Researcher: The target is an SMP-30/Gluconolactonase/LRE-like region domain-containing protein from Alphaproteobacteria, possibly a single domain of it: MTASFDNKNLYYADTYKKLIYKTSLYKNKPYIKNANIFVDNSNVSGFPDGSTVDSNNTLWNAEWNGGQVAQYDKNGKIISKIKTPMKKPTCVAFGGPNMNKLFITSAKDINSNEDDTSGKTICIQMNVKGQLSNRYILNL

The starting design is a 65-residue minibinder: SYYLAARLRAGNFSIRLFFDEDPGSDEAVVAVHDYEDPEAEPALFEFSNRRDAYRFARFLARQLS

A model of the two together, with the target as the first chain:
């Protein structure tokens, strides 16, 4: 998922610009007067792709071609990183019966067609829960 | 200039996806309009690539429904 909600904010990425934007939601509609740069990763090797917000209102973001998922506080300061076996994670979402499993999707690496991890989804047990509005839905 | 690539309805909102007409450009815009406020200008979300814009539009359609 490229974007995520918390109670008051909408987060979305421009992957090529290496920017994550944050804008406020207002009662009646999404509001974008001047989308604020929340994270600027122009000096990071990975590209920001899909995000989710956890129950502590921290943002988890997949770093495409960076082989990791990064966690940011409400001010865009990095809290933690999760290294992934896939080089190109694309999105993150919470799910499972207790909303405490982080699912990390990935893109097939065109330059390593024989990489067994590329294009796969992994699942990590977490100590934090997601928000139901951002639930990962597995289509069977 | 841009062309309309898709239109989605989500609850009281219209979500339109526009792609740049220049074949060398991957730029895109998602326009979100509130049918309950017809005189308001649409909220515009600009993207340097079509994939980010498309996924954003689908996300909003799910969330605003």
């Amino acid at each position: 998922m490229t974007a995520s909600f918390d109670n008051k904010n909408l987060y979305y990425a421009d992957t090529y610009k290496k920017l994550i934007y944050k804008t406020s939601l207002y009662k009646n509609k999404p509001y974008i007067k001047n989308a604020n740069i929340f994270v600027d990763n122009s000096n990071v090797s990975g590209f920001p792709d899909g995000s989710t917000v956890d129950s502590n209102n921290t943002l988890w973001n997949a770093e495409w071609n960076g082989g990791q998922v990064a966690q940011y506080d409400k001010n865009g300061k990095i809290i933690s990183k999760i290294k992934t076996p896939m080089k190109k994670p694309t999105c993150v979402a919470f799910g499972g019966p207790n909303m405490n499993k982080l699912f990390i999707t990935s893109a097939k690496d065109i330059n390593s067609n024989e990489d067994d991890t590329s294009g796969k989804t992994i699942c990590i047990q977490m100590n934090v829960k997601g928000q139901l509005s951002n639930r990962y839905i597995l289509n069977l | 200039s841009y062309y309309l690539a898709a239109r989605l309805r989500a609850g009281n909102f219209s979500i339109r996806l526009f792609f740049d007409e220049d074949p060398g450009s991957d730029e895109a815009v998602v326009a979100v309009h509130d049918y309950e406020d017809p005189e308001a200008e649409p909220a515009l979300f600009e993207f340097s690539n079509r994939r980010d814009a498309y996924r954003f539009a689908r996300f909003l359609a799910r969330q605003l429904s």

Where do they meet?

Modeller: The binder's helix and fourth strand cover a hydrophobic patch around target Leu10, Tyr12 and Ile32, bordered by the charged Asp14, Lys29 and Asp49. All structures and outcomes here are computed predictions, untested by experiment.

Researcher: Do Asp34 to Ser and Leu44 to Tyr make the binder less effective?

Modeller: No, it is predicted to be about equally effective, so neither is kept. Ser34 gives up the contact with target Lys29, while Tyr44, like the leucine, only grazes the target. The pose shifts, and new packing against target Leu138 and Leu140 may compensate.

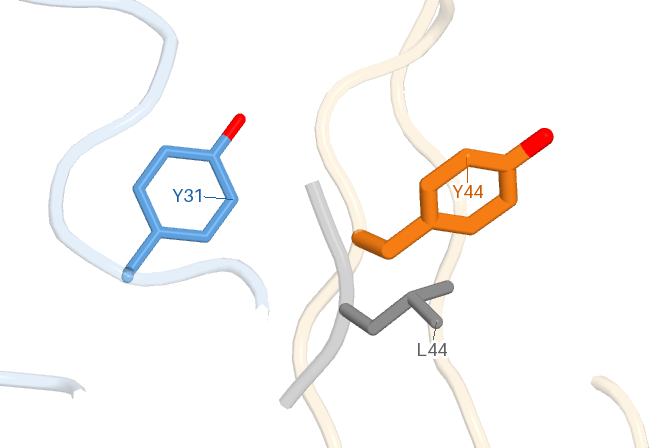
Leu44 to Tyr near target Tyr31, with the old side chain gray, the new one orange and target residues blue. Dashes in these pictures mark polar contacts in a single prediction; the discussion ignores those that don't recur across predictions.

Researcher: Do Leu44 to Glu and Asn49 to Ser make it a weaker binder?

Modeller: No, predicted binding is essentially unchanged, and the starting design stays. Glu44 loses only a glancing contact with target Ile32, and Ser49 rests against target Tyr16 as the asparagine does.

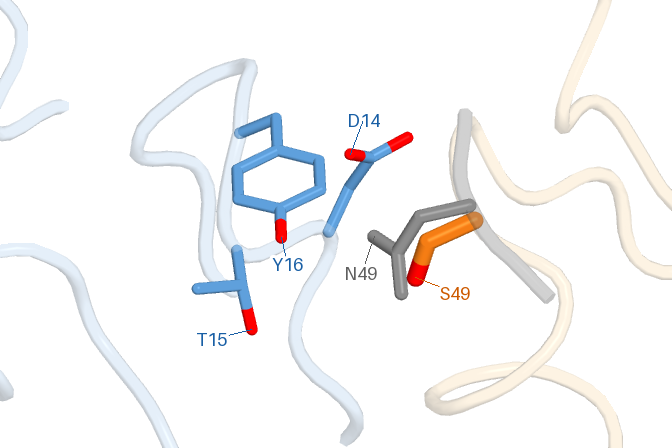
Asn49 to Ser beside target Asp14, Thr15 and Tyr16.

Researcher: Rate Asp34 to Glu with Phe45 to Leu: helps, hurts, or neutral?

Modeller: It hurts predicted binding badly, leaving no reliable pose. In the current lead, Asp34 meets target Lys29 and Phe45 spans target Leu10, Tyr12 and Ile32. Leucine may be too small for that patch, though the longer glutamate could also matter.

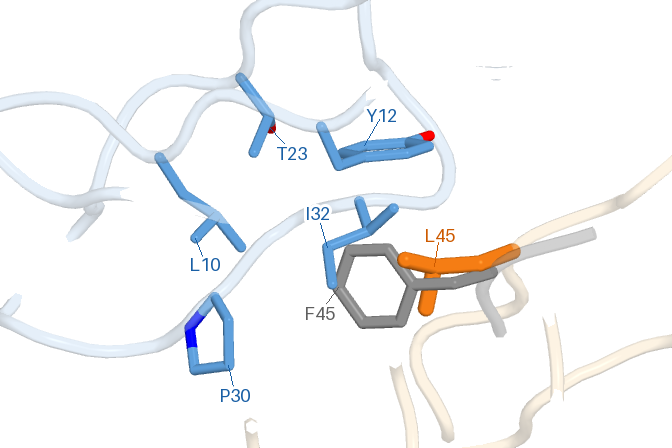
Phe45 to Leu among target Leu10, Tyr12, Pro30 and Ile32.

Researcher: Does the variant with Ala43 to Met and Ser48 to Val bind more tightly or more loosely than the current lead?

Modeller: Far more loosely, by prediction, and its placement is uncertain. Ser48 hydrogen-bonds to target Asp14 through both backbone and side chain, and valine lacks the hydroxyl. Methionine might also crowd target Pro30 and Ile32, which Ala43 just brushes.

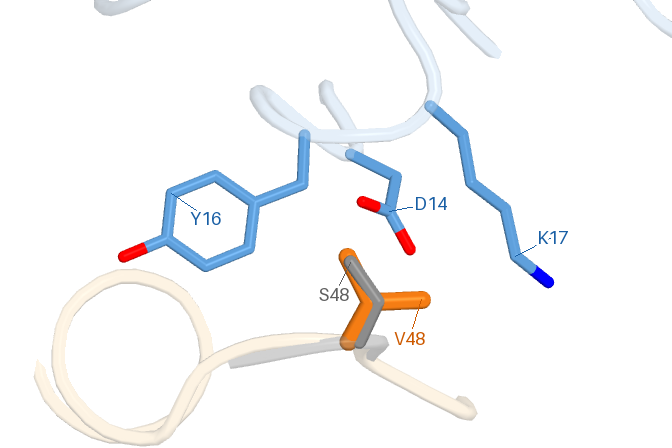
Ser48 to Val, laid onto the earlier pose, near target Asp14, Tyr16 and Lys17.

Researcher: True or false: Arg51 to Phe with Leu60 to Glu weakens the binder.

Modeller: True, it is predicted to be much weaker, with no dependable pose. Phenylalanine cannot replace Arg51's salt bridge to target Asp49, and Glu60 puts a charge where leucine grazes target Leu10. Either could be responsible.

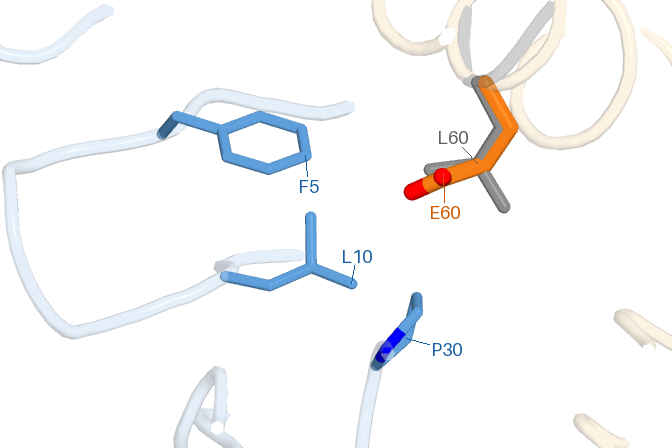
Leu60 to Glu, laid onto the earlier pose, near target Phe5, Leu10 and Pro30.

Researcher: Does Asn49 to Ser alone make the binder less effective?

Modeller: No, it is modelled as about equally effective and is not adopted here. Both side chains lie against target Tyr16, suggesting that this loop contact does not need the amide.

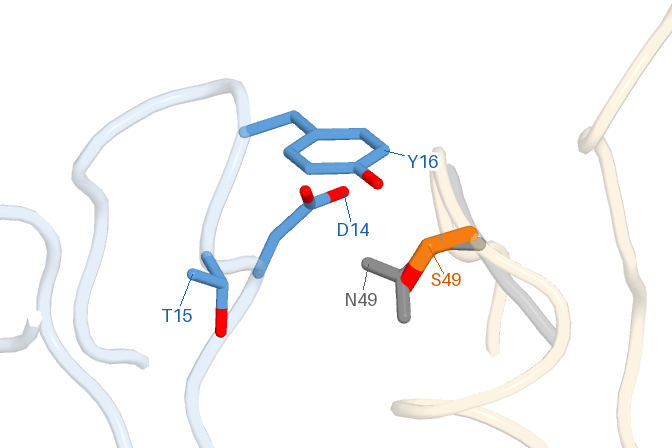
Asn49 to Ser with target Asp14, Thr15 and Tyr16.

Researcher: Do Asp37 to Ser and Phe56 to Tyr make it a weaker binder?

Modeller: Yes, far weaker in the prediction, which cannot place it confidently. Serine removes the loop charge that pairs with target Lys29. Tyrosine adds a hydroxyl where Phe56 sits against target Ala3, Leu10 and Tyr12, and burying it may be costly. The two effects cannot be separated.

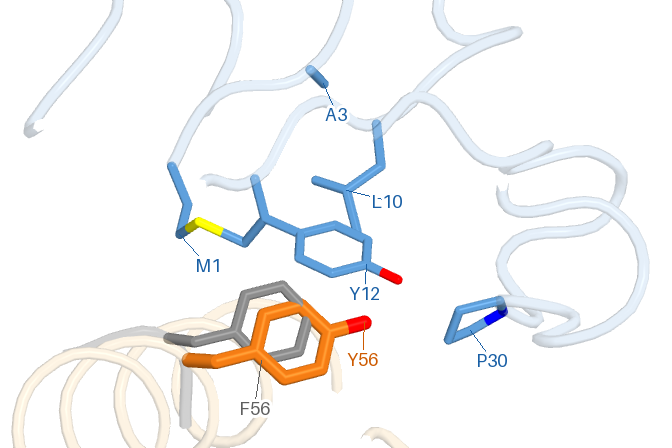
Phe56 to Tyr among target Ala3, Leu10 and Tyr12.

Researcher: How do you rate Phe19 to Tyr with Phe47 to Leu?

Modeller: It helps predicted binding, and this variant becomes the current lead. On the fourth strand, Leu47 keeps the contact with target Tyr12 and adds one with Asp14, perhaps fitting more closely. Position 19 makes no lasting target contact either way, but neither mutation can be credited alone.

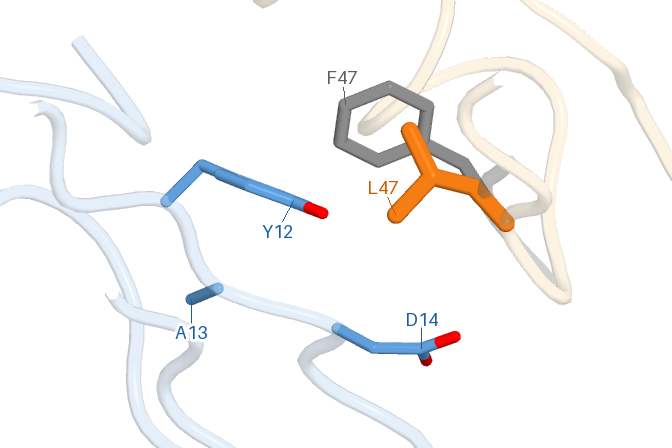
Phe47 to Leu beside target Tyr12, Ala13 and Asp14.

Researcher: With Leu47 to Phe and Asn49 to Leu, is binding tighter or looser?

Modeller: Neither; it is expected to bind about as well, so the current lead stays. Phe47 loses the contact with target Asp14, while Leu49 reaches target Thr15 as well as Tyr16. These may cancel, or leucine at 47 may matter little by itself.

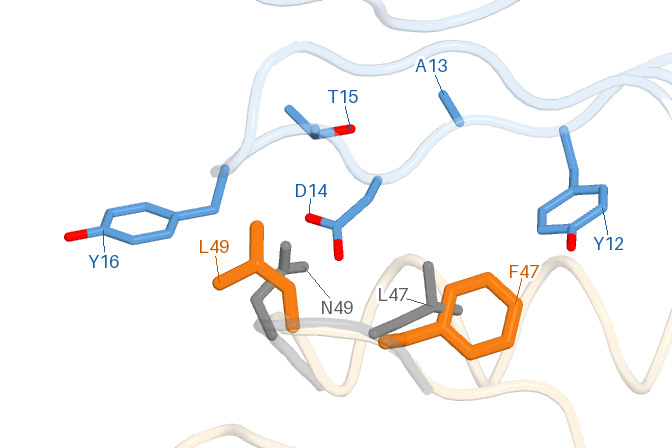
Leu47 to Phe and Asn49 to Leu along target Tyr12 through Tyr16.

Researcher: True or false: Phe13 to Asn with Leu64 to Pro weakens the binder.

Modeller: True, predicted binding is weaker. Position 64 loses its packing against target Pro30, and proline may disturb the helix end. In the shifted pose, Asn13 gains a contact with target Leu138, but binder Asp34 loses its salt bridge to target Lys29.

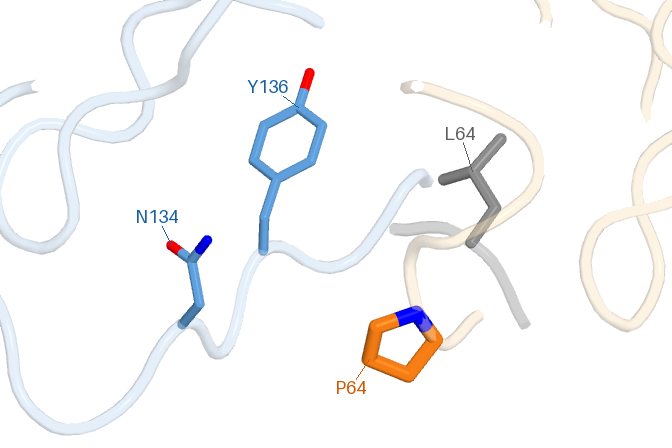
Leu64 to Pro near target Asn134 and Tyr136, with the old binder laid onto the new pose.

Researcher: Does Phe56 to Leu make the binder less effective?

Modeller: No, it is predicted to be more effective and becomes the current lead. This helix position keeps target Tyr12 but releases Ala3 and Leu10. Meanwhile, binder Phe45 gains target Leu10, and binder Ala43 gains target Pro30. The smaller side chain may let the neighbouring strand settle closer.

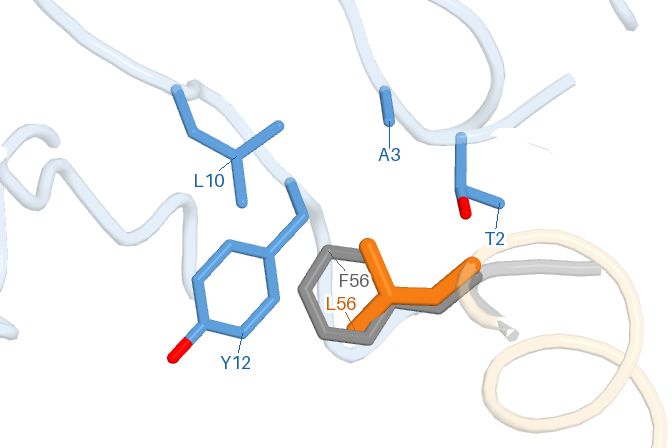
Phe56 to Leu among target Thr2, Ala3, Leu10 and Tyr12.

Researcher: Do Phe59 to Leu and Leu60 to Phe make it a weaker binder?

Modeller: No, computed binding is about the same, and the pair is not kept. Leu59 trades target Ala3, Ser4 and Phe5 for Thr2, while position 60 still meets target Leu10. The pose shifts, and gains such as binder Arg51's hydrogen bond to target Thr15 may offset lost strand packing.

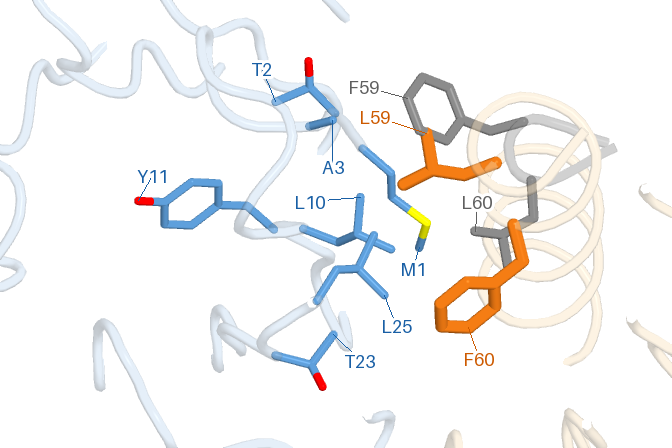
Phe59 to Leu and Leu60 to Phe near target Met1, Thr2 and Leu10.

Researcher: Rate Arg9 to Lys with Ser14 to Thr: helps, hurts, or neutral?

Modeller: Neutral in the prediction, so the current lead stands. Both are conservative mutations at strand positions with no stable target contact before or after.

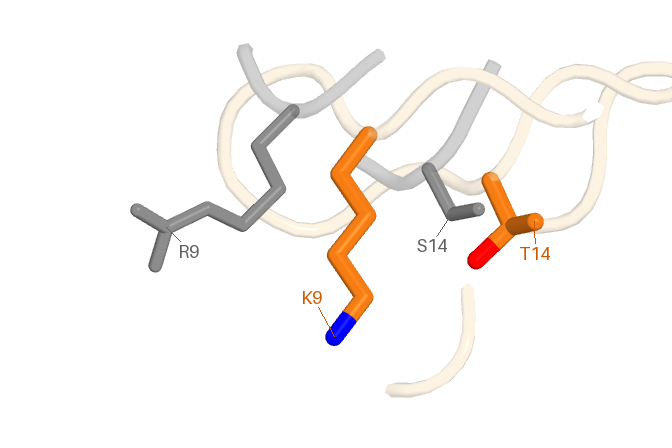
Arg9 to Lys and Ser14 to Thr, with no target residue close enough to draw.

Researcher: Does the variant with Asn49 to Ser and Phe59 to Leu bind more tightly or more loosely?

Modeller: More tightly, as modelled, and it becomes the current lead. Ser49 keeps target Tyr16. Leu59 retains target Met1 and Leu10 and exchanges Ala3, Ser4 and Phe5 for Thr2 and Leu140, while binder Arg55 gains target Met1 and Leu140. Engaging both ends of the target chain may explain the gain. Each mutation also appears in neutral variants, so the benefit seems to depend on context.

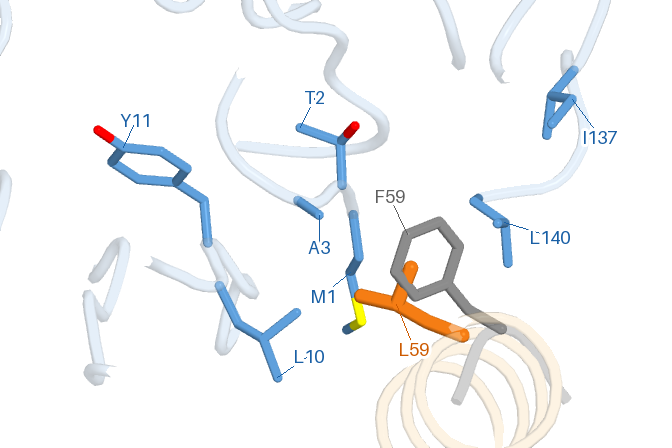
Phe59 to Leu among target Met1, Thr2, Leu10 and Leu140.

Researcher: True or false: Leu47 to His with Ser48 to Asn weakens the binder.

Modeller: True, predicted binding falls sharply, and no trustworthy pose emerges. Histidine brings polarity where leucine lies against target Tyr12 and Asp14, and asparagine may be too long to reproduce serine's hydrogen bonding to that aspartate.

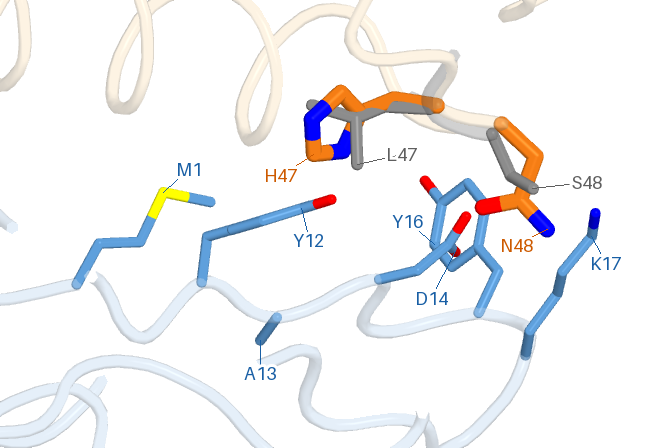
Leu47 to His and Ser48 to Asn, laid onto the earlier pose, near target Tyr12, Asp14 and Tyr16.

Researcher: Do Asp26 to Glu and Glu46 to Gln make the binder less effective?

Modeller: Yes, much less effective by prediction. Position 26 loses a faint contact with target Tyr16, and position 46 still skims target Asp14. Elsewhere, the binder's helix loses contacts with target Met1, Asn139 and Leu140. The local contacts do not explain so large a drop.

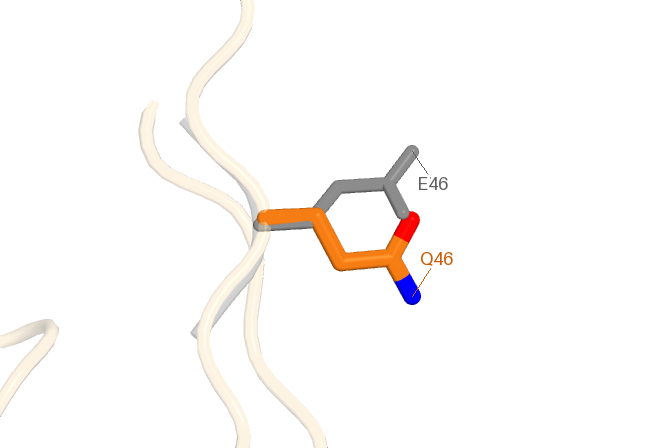
Glu46 to Gln, with no target residue close enough to draw.

Researcher: Do Phe45 to Trp and Arg62 to Asn make it a weaker binder?

Modeller: Yes, it is predicted to be far weaker. Trp45 keeps its packing partners and adds a hydrogen bond to target Tyr12. Asn62, however, loses arginine's hydrogen bonds to target Ser133 and Asn134 and its contact with Ile137. Lost reach is a plausible cause, though tryptophan's bulk may contribute.

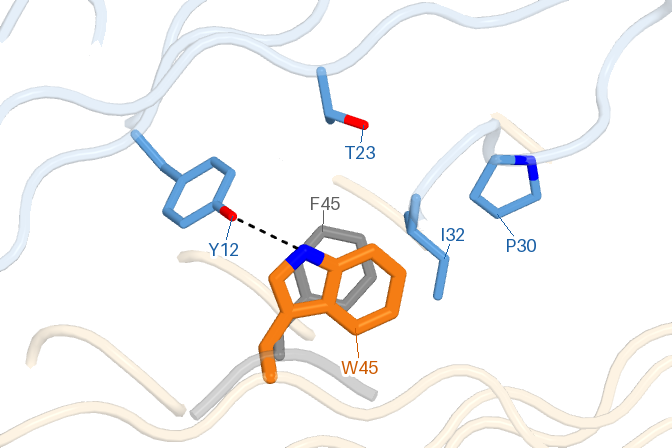
Phe45 to Trp among target Tyr12, Thr23, Pro30 and Ile32.

Researcher: Which design is best overall?

Modeller: The one carrying Phe19 to Tyr, Phe47 to Leu, Asn49 to Ser, Phe56 to Leu and Phe59 to Leu. It is predicted to bind far better than the start, with a confidently modelled interface: SYYLAARLRAGNFSIRLFYDEDPGSDEAVVAVHDYEDPEAEPALFELSSRRDAYRLARLLARQLS

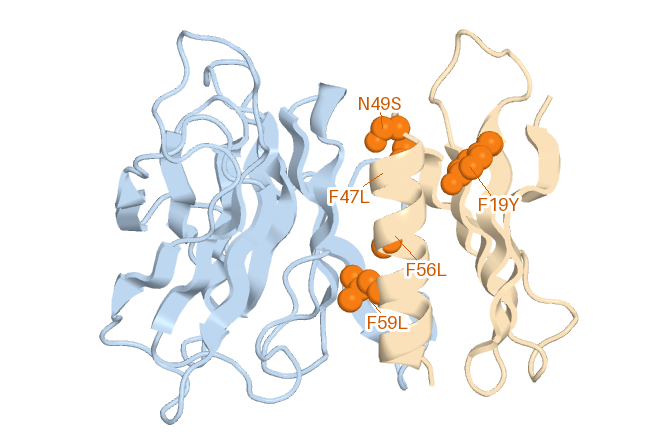
The final complex, with the target pale blue, the binder pale orange and the mutated side chains as orange spheres.

Researcher: What does this target want from a binder?

Modeller: The predictions favor a hydrophobic centre over target Met1, Leu10, Tyr12 and Ile32, built from binder Phe45 and leucines at 47, 56, 59 and 60. Larger is not always better there, though only at 56 is leucine's advantage isolated.

Around that centre, they favor keeping binder Ser48 hydrogen-bonded to target Asp14, and binder Asp52 to target Thr15. Binder Asp34 and Asp37 pair with target Lys29, and binder Arg51 and Arg55 with target Asp49. The binder's long Arg58 and Arg62 reach the target's C-terminal stretch, while binder positions 44 and 49 appear tolerant.

They argue against polar groups in the hydrophobic centre, larger residues at binder position 48, proline at 64, and removing the charges at 37, 51 or 62. Even mild changes at 26 and 46 can be costly. These warnings all come from paired mutations, so each individual cause remains an inference.